# Reading the interface between a minibinder and a DUF1934 protein

The surface covered by our binder was built mostly from strands, with loops at their edges. It offered exposed tyrosines, patches of aliphatic side chains and several acidic residues. It belonged to a DUF1934 domain-containing protein from Solibacillus, and the binder was a helical miniprotein of 92 residues. Every structure and binding outcome here was computed, and none was measured.

The target sequence: MVKDTGKTVKIKIVSSINPTDGELEKYEMCLEGNHIEKGGSSYLRYEEVQEDLEIQTTVKLTENRSVIMRKGGVNMRLPLNPERREDGHYESPIGSLPITTNTHQLSLEVKKGSQVSGRFLTQYDLIIGGSSVGHYTLEIHYSEV

The starting binder: MSEEIREKVEKVLRKYGKRVRKIPKRWERTLSYMAAALVLYQLRGLEISEEELKELEEELYEILRVFAKDEENARRMARKLIERFVEKQRRR

Predicted complex (target, then binder):
Amino acid sequence: MVKDTGKTVKIKIVSSINPTDGELEKYEMCLEGNHIEKGGSSYLRYEEVQEDLEIQTTVKLTENRSVIMRKGGVNMRLPLNPERREDGHYESPIGSLPITTNTHQLSLEVKKGSQVSGRFLTQYDLIIGGSSVGHYTLEIHYSEV
Amino acid sequence: MSEEIREKVEKVLRKYGKRVRKIPKRWERTLSYMAAALVLYQLRGLEISEEELKELEEELYEILRVFAKDEENARRMARKLIERFVEKQRRR
Repeated sequence: MVKDTGKTVKIKIVSSINPTDGELEKYEMCLEGNHIEKGGSSYLRYEEVQEDLEIQTTVKLTENRSVIMRKGGVNMRLPLNPERREDGHYESPIGSLPITTNTHQLSLEVKKGSQVSGRFLTQYDLIIGGSSVGHYTLEIHYSEV
Repeated sequence: MSEEIREKVEKVLRKYGKRVRKIPKRWERTLSYMAAALVLYQLRGLEISEEELKELEEELYEILRVFAKDEENARRMARKLIERFVEKQRRR
């Protein structure tokens, strides 16, 4: 399936993971990706590569029912809905595992102008096997190159 | 533990070992939890004794504690995974 190539954007990701059974971990990265408009919705797509493991992430840019999808070294679908818990999944070659998100914040700020620019923020609990495994924060700043 | 159960558990552990050494650090704990849950997922529908469940709980703890800084939380999570697994088995 051919995906639309959108406009190239610089992406700064600031994320944190506060695991239930560990210490807070913070992570920053800067990379290039694509801003894609499809069917009245906007998306960001970017790739993380480490050795021979590649993870492609697609984020639906919205302040209500959003979704984070990952493919490659990690395969998962994380729906984000501040109004209720949502079920997603983690896929492996030996089966699909249901996971659940409890979303505390989902916001999108789009800068006015001719160039694509904005800020996406979400905070959610990830629930696996019926128990929360941590609190996750993902903040993405993107701007057209 | 029966040969069938052992084989399924080892299949997951082999894949987990390959993955954990080559992933970004921010994924370590999440994949650890998913590996533990996948062990149990491979065993759904199988008849598992109380003794085997105790052995599985210890296996799950060993997976979870690799990146845990609080061993009590890793043991609690392993127990919760077993409890949820038993509950779902009864619903079949």

Helix 2 of the binder supplied most of the starting contacts. Its W27 lay against target I55 and V74, its T30 hydrogen-bonded to target Y136, and its M34 rested on target Y90, I99 and I128. Each variant was ranked against the parent sequence, meaning the best design up to that point.

## Trial 1: R26→A and L38→M

For the variant with R26→A and L38→M, predicted affinity fell relative to the parent sequence. On helix 2, binder R26 had lain against target Y27 and formed a salt bridge with target E48, while binder L38 only grazed target S92. Alanine could supply neither the reach nor the charge of arginine, a plausible cost, but the variant could not be placed reliably and the two effects were not separated.

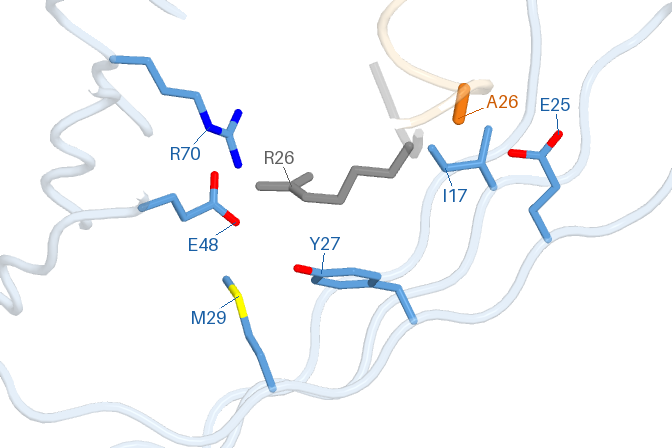
R26→A laid onto the parent's pose near target Y27, E48 and R70, with the old side chain gray, the new one orange and target residues blue. Each close-up shows one of several predicted models, with close polar atoms joined by dashes; the discussion ignores those that don't recur across predictions.

## Trial 2: K80→R and Q89→K

Against the parent sequence, K80→R with Q89→K was predicted to make a poorer binder. Both sat on helix 4, where K80 brushed target S131 and Q89 had no lasting contact. The variant had no dependable pose, and such sparse contacts did not explain the decline.

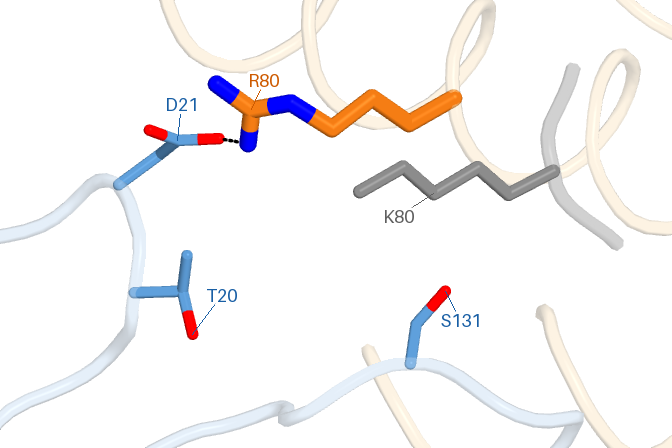
K80→R with target T20, D21 and S131.

## Trial 3: Q42→Y

Q42→Y in the binder was expected to lower affinity for the target. The helix 2 glutamine had leaned on target I94. An aromatic ring might seem a natural partner for isoleucine, but perhaps it was too bulky beside this loop; the modelled complex was too uncertain to tell.

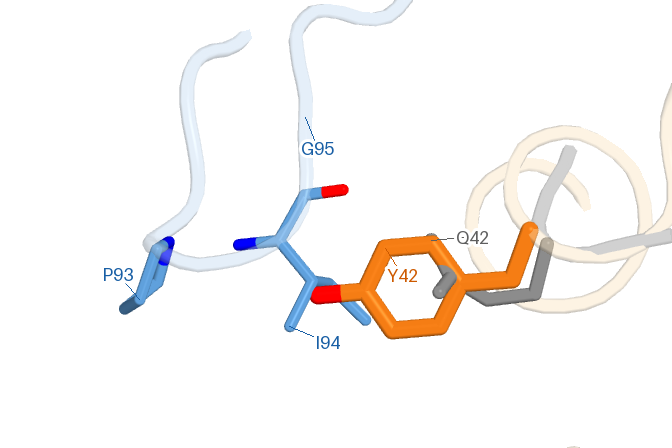
Q42→Y laid onto the parent's pose beside target P93, I94 and G95.

## Trial 4: R26→K and R84→E

The prediction placed R26→K with R84→E below the parent sequence. Lysine kept the charge that binder R26 had offered target E48, but lacked the flat guanidinium group that suits a ring such as target Y27. On helix 4, binder R84 had only skimmed target G129 and G130. No trustworthy pose emerged, and either substitution could have been responsible.

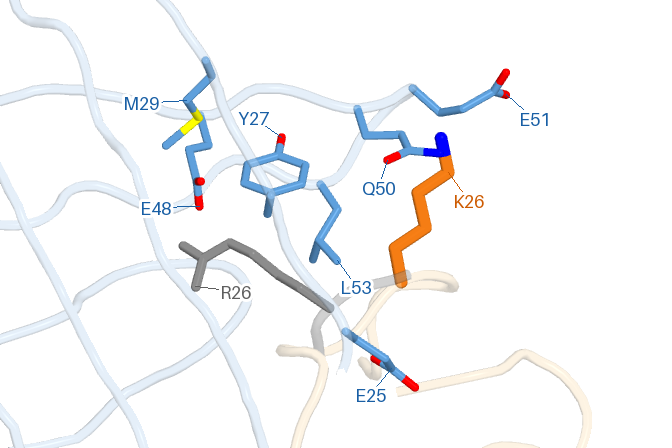
R26→K laid onto the parent's pose near target Y27, M29 and E48.

## Trial 5: Y41→P and K69→E

Next came Y41→P with K69→E: a large predicted regression from the parent sequence. Binder Y41 had made slight contact with target S96, and K69, in a binder loop, had formed a salt bridge with target E23. Proline probably disturbed helix 2, and glutamate would have turned attraction into repulsion, though there was no reliable complex in which to check either idea.

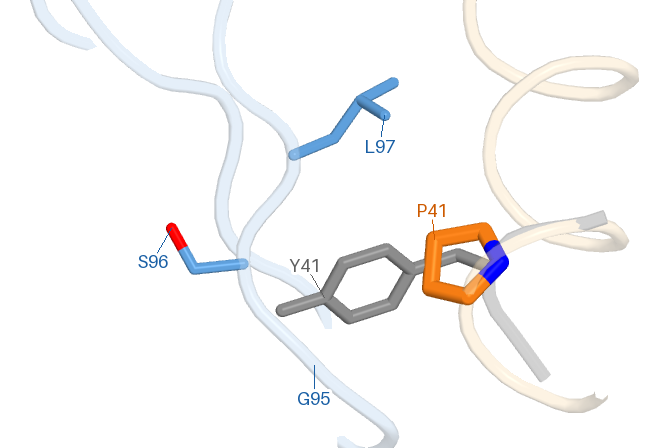
Y41→P laid onto the parent's pose beside target G95, S96 and L97.

## Trial 6: A37→S and A68→K

For A37→S with A68→K, the computed binding verdict was neutral. Serine on helix 2 lay against target L97 as alanine had, and the new loop lysine formed a salt bridge with target D21. Binder Y16 gained a hydrogen bond to target Y90, but binder R19 and Q42 let go of target G73 and I94, respectively. Gains and losses may have cancelled, and the starting design remained the parent sequence.

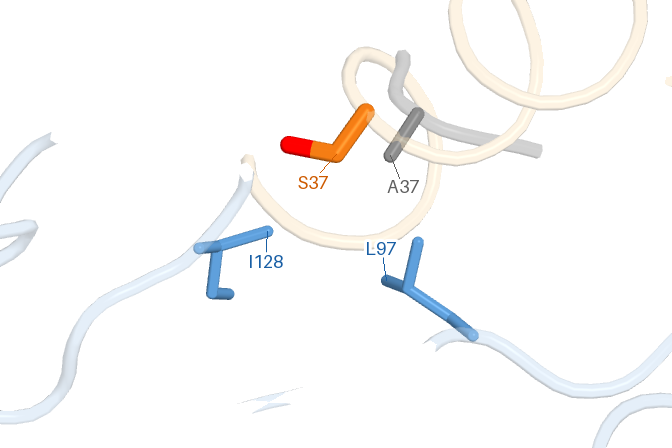
A37→S with target L97 and I128.

## Trial 7: Y41→R

For the Y41→R variant, modelled affinity dropped relative to the parent sequence. The tyrosine had barely reached target S96, and the arginine variant found no convincing pose, so contacts explained little. Still, this single substitution suggested that the ring offered something a flexible, charged side chain did not.

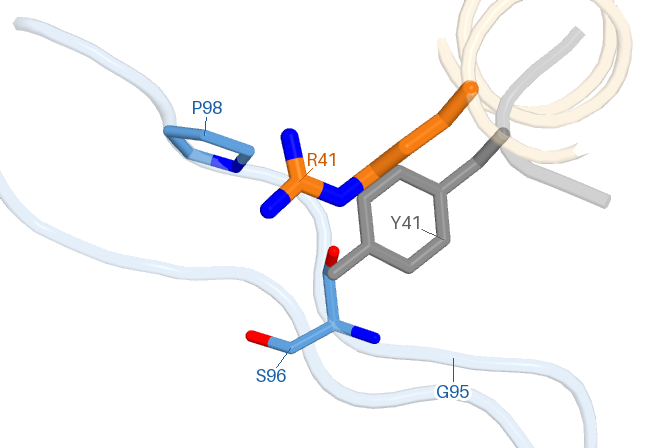
Y41→R with target G95, S96 and P98.

## Trial 8: L31→E

Against the parent sequence, L31→E was predicted to make a better binder. Leucine on helix 2 had rested against target Y90. Glutamate kept that contact and added hydrogen bonds to target Y90 and S92, whose hydroxyl groups apparently suited a polar partner. Around target I94, binder Y16, R19 and A35 took over from K11 and Q42. L31→E was carried forward.

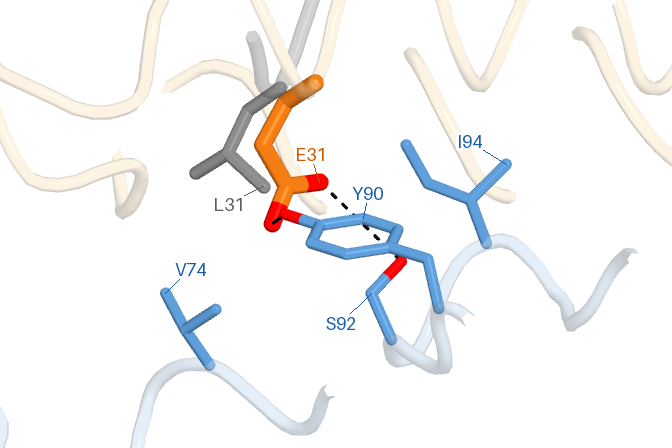
L31→E with target V74, Y90, S92 and I94.

## Trial 9: M34→N and Y41→N

M34→N and Y41→N together were expected to lower affinity sharply. In the new parent sequence, binder M34 had nestled against target Y90 and L97, and binder Y41 against target P98. The variant could not be positioned with confidence. Two short, polar side chains on helix 2 presumably covered this nonpolar surface poorly.

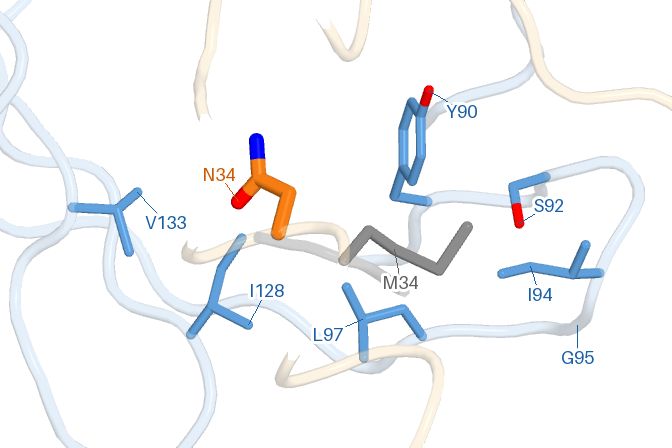
M34→N with target Y90, L97 and I128.

## Trial 10: K88→Y

The computed ranking put K88→Y far below the parent sequence. This helix 4 lysine had only grazed target G130, and the variant had no dependable pose. The contacts did not account for so large a loss.

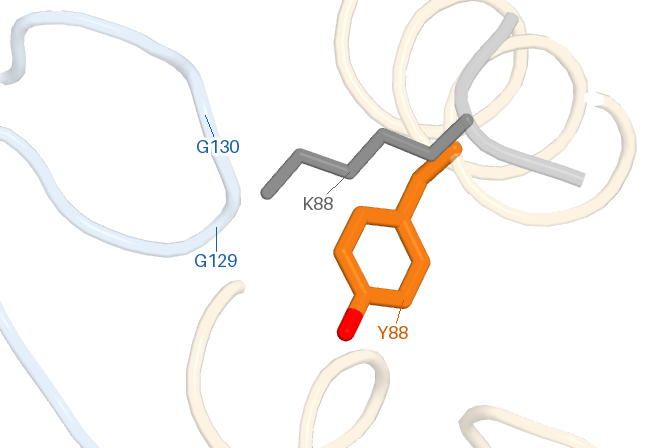
K88→Y laid onto the parent's pose beside target G129 and G130.

## Trial 11: Y41→L and R76→N

Then came Y41→L with R76→N: a predicted step back from the parent sequence. Leucine gave up the tyrosine's packing against target P98 and merely brushed target S96 and L97. On helix 4, asparagine lost the arginine's faint contact with target D21. Binder E31 also lost its bond to target S92, and binder A35 its contact with target I94. The result fitted a preference for a ring at position 41 without isolating it.

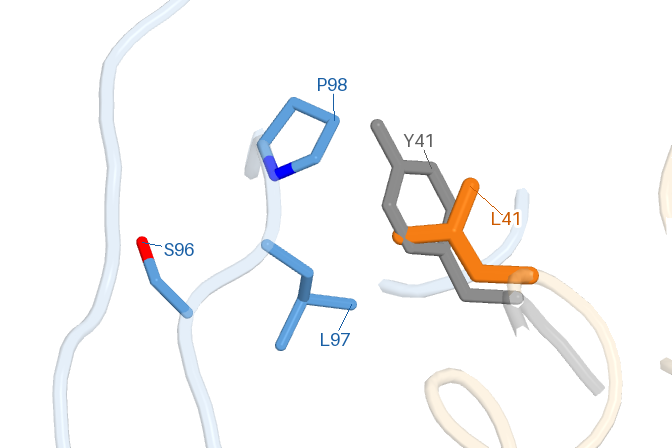
Y41→L with target S96, L97 and P98.

## Trial 12: L38→Q and L81→S

On L38→Q with L81→S, the predicted verdict was neutral. Binder L38 had touched target I94 and G95; glutamine lay against target I94 and L97 and hydrogen-bonded to target S92. On helix 4, serine lost the leucine's contact with target G129, while helix 1 contacts shuffled around target P93 and I94. These changes may have offset each other, and neither substitution was kept.

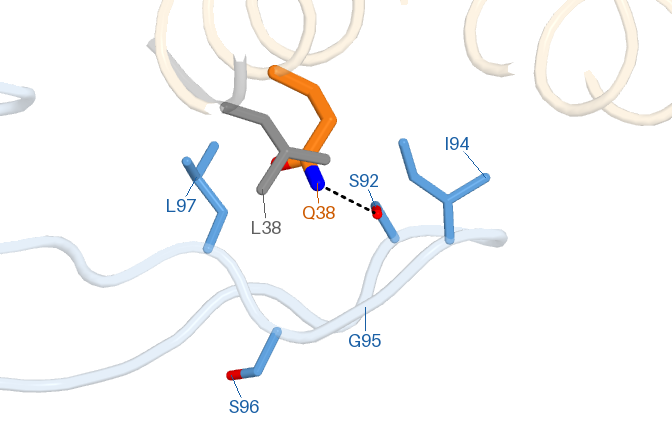
L38→Q with target S92, I94, G95 and L97.

## Trial 13: R19→Y

For the R19→Y variant, predicted affinity rose greatly over the parent sequence. The helix 1 arginine had hydrogen-bonded to the backbone of target G73 and touched target P93 and I94. Tyrosine gave up that bond but spread across target V74, S92, P93 and I94, and binder L38 and Y41 both settled onto target L97.

A broad ring probably fitted this largely nonpolar patch better than a charged group did. The gain came even though binder E31 lost its bond to target S92. R19→Y joined L31→E in the parent sequence.

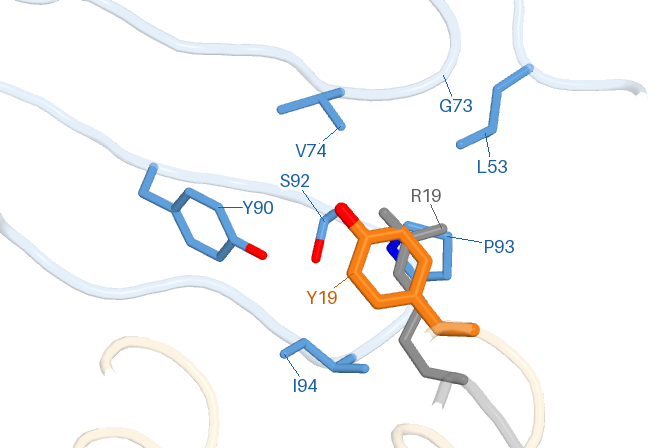
R19→Y with target G73, V74, S92, P93 and I94.

## Trial 14: F67→R and L81→F

Compared with the parent sequence, F67→R with L81→F was predicted to give a better binder. On helix 3, F67 had made no steady contact, and arginine just reached target G22. Binder L81 had skimmed target I128 and S131, whereas phenylalanine lay against target G129. Target D21 gained a salt bridge with binder R29 and a hydrogen bond with binder Y33, while losing its pairing with binder R76.

Glycine leaves backbone exposed for a ring to cover, and arginine may have suited the acidic loop, so either could have helped. Both were carried forward.

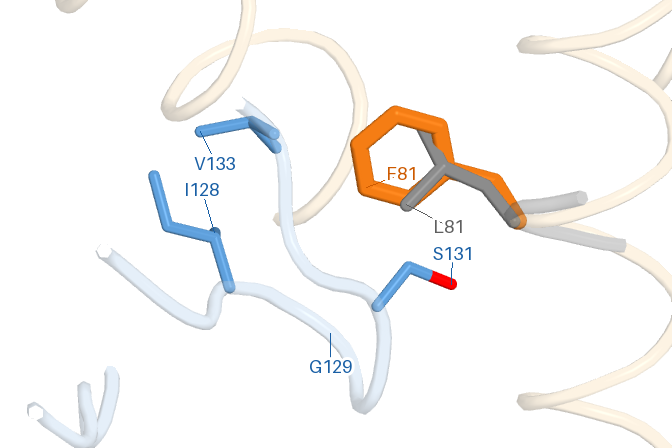
L81→F with target I128, G129, S131 and V133.

## Trial 15: Y33→W and L38→T

Y33→W and L38→T in the binder were expected to weaken binding. On helix 2, tryptophan kept the tyrosine's contacts with target D21 and V133 and also reached target I17, P19 and Y136. Threonine, however, scarcely touched the target stretch from I94 to L97 that leucine had covered. That loss may have outweighed the larger ring's gains, although tryptophan could have carried its own cost.

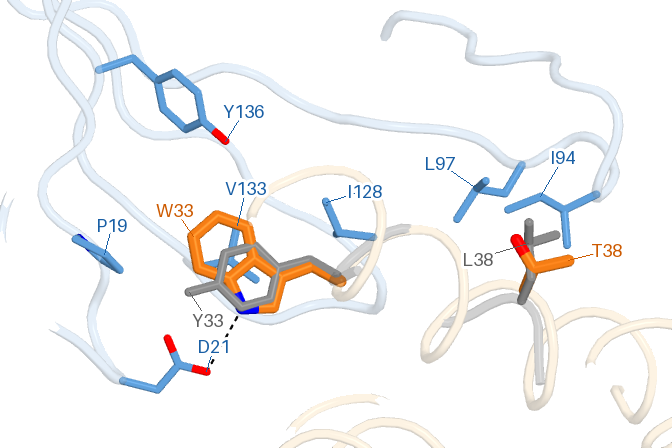
Y33→W and L38→T with target P19, D21, I94, L97, V133 and Y136.

## Trial 16: R26→D

The prediction placed R26→D far below the parent sequence. Arginine had rested on target Y27 and M29 and paired with target E48. Aspartate still touched target Y27 but brought a negative charge close to that glutamate, and binder R29 and Y33 lost their hold on target D21. Exchanging a salt bridge for repulsion was the likely cause. Since the earlier lysine variant also fell, albeit with a second substitution, arginine's shape may have mattered too.

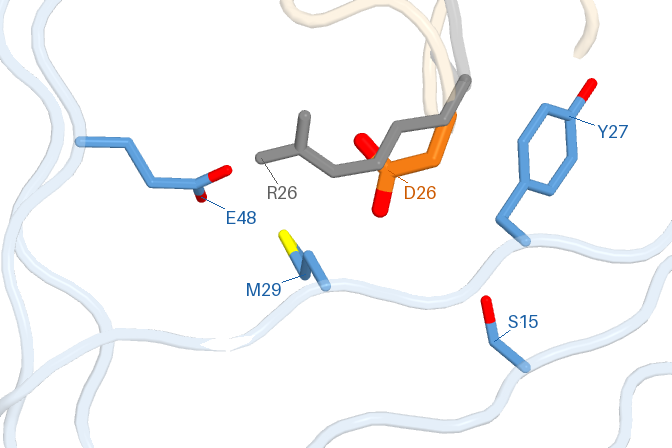
R26→D with target Y27, M29 and E48.

## Trial 17: Y33→F and M34→I

With Y33→F and M34→I came a computed regression from the parent sequence. Phenylalanine stayed on target V133 but, lacking a hydroxyl, lost the hydrogen bond to target D21. Isoleucine kept target Y90 and I128 while trading target I99 for L97. Binder K69 also lost its backbone bond to target D21. A looser grip on that loop or the branched shape of isoleucine could have been responsible.

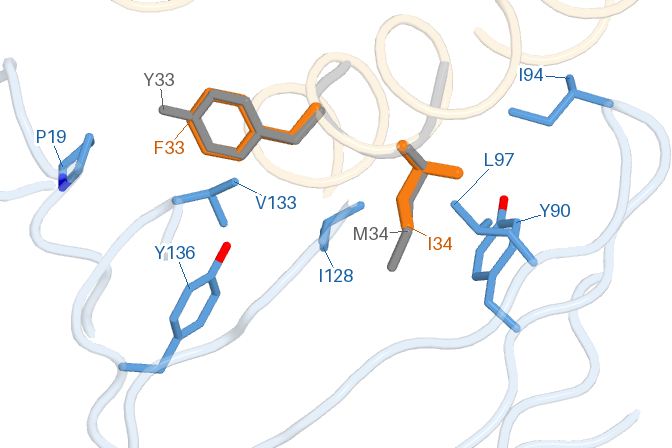
M34→I and Y33→F with target Y90, L97, I128 and V133.

## Trial 18: L64→N

For L64→N, the modelled binding verdict was unfavorable. The helix 3 leucine had only brushed target D21, and asparagine made no lasting contact. Yet binder R29 lost its salt bridge to target D21, and binder K69 its contacts with target D21 and G22. Leucine may have acted indirectly, holding this part of the binder in shape.

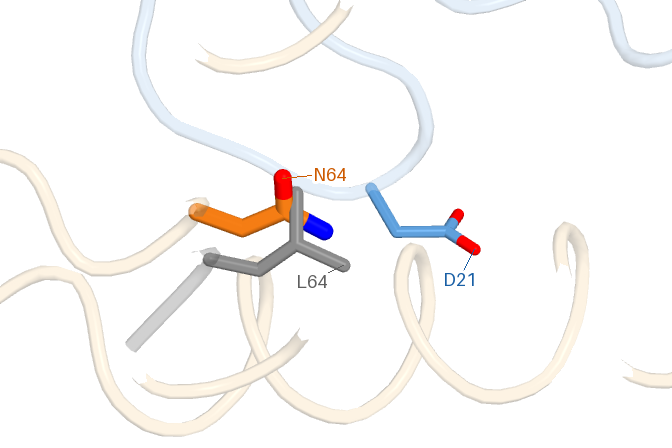
L64→N with target D21.

## The top-ranked design

The best design came from trial 14 and carried R19→Y, L31→E, F67→R and L81→F. It was predicted to bind far better than the start, with a confidently modelled interface.

Its sequence: MSEEIREKVEKVLRKYGKYVRKIPKRWERTESYMAAALVLYQLRGLEISEEELKELEEELYEILRVRAKDEENARRMARKFIERFVEKQRRR

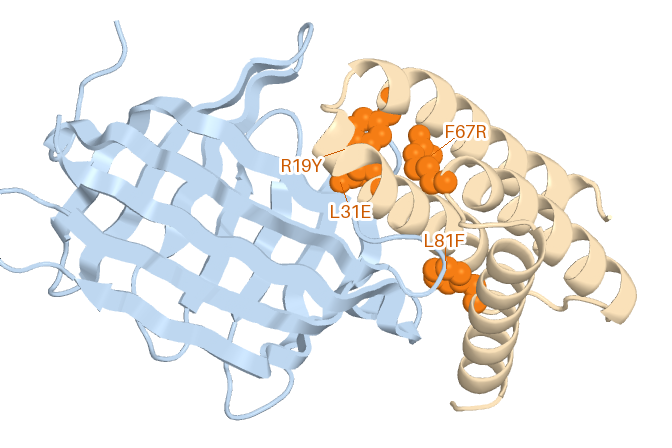
The whole final complex, with the target pale blue, the binder pale orange and the side chains that differ from the start as orange spheres.

## What this target wanted from a binder

The predictions favored an interface carried by helix 2. There, they preferred arginine at position 26 for target Y27 and E48, glutamate at 31 for the hydroxyl of target Y90, and tyrosine at 41 over target L97 and P98. The best design also kept a hydrogen-bonding ring at 33 and nonpolar side chains at 34 and 38, although these were varied only in pairs and glutamine at 38 appeared tolerable. Binder W27 and T30 contacted the target but were never varied.

Around that helix, the predictions favored tyrosine at 19 against target V74, P93 and I94, and the combination of arginine at 67 with phenylalanine at 81. Binder R29 and K69 helped hold the target's acidic loop around D21.

They disfavored an acid facing target E48, arginine at 41, asparagine at 64, and tyrosine at 42 or 88. Paired substitutions also cautioned against proline in helix 2, an acid facing target E23, and short polar side chains at 34, 38 and 41, where the binder covered the target's nonpolar surface.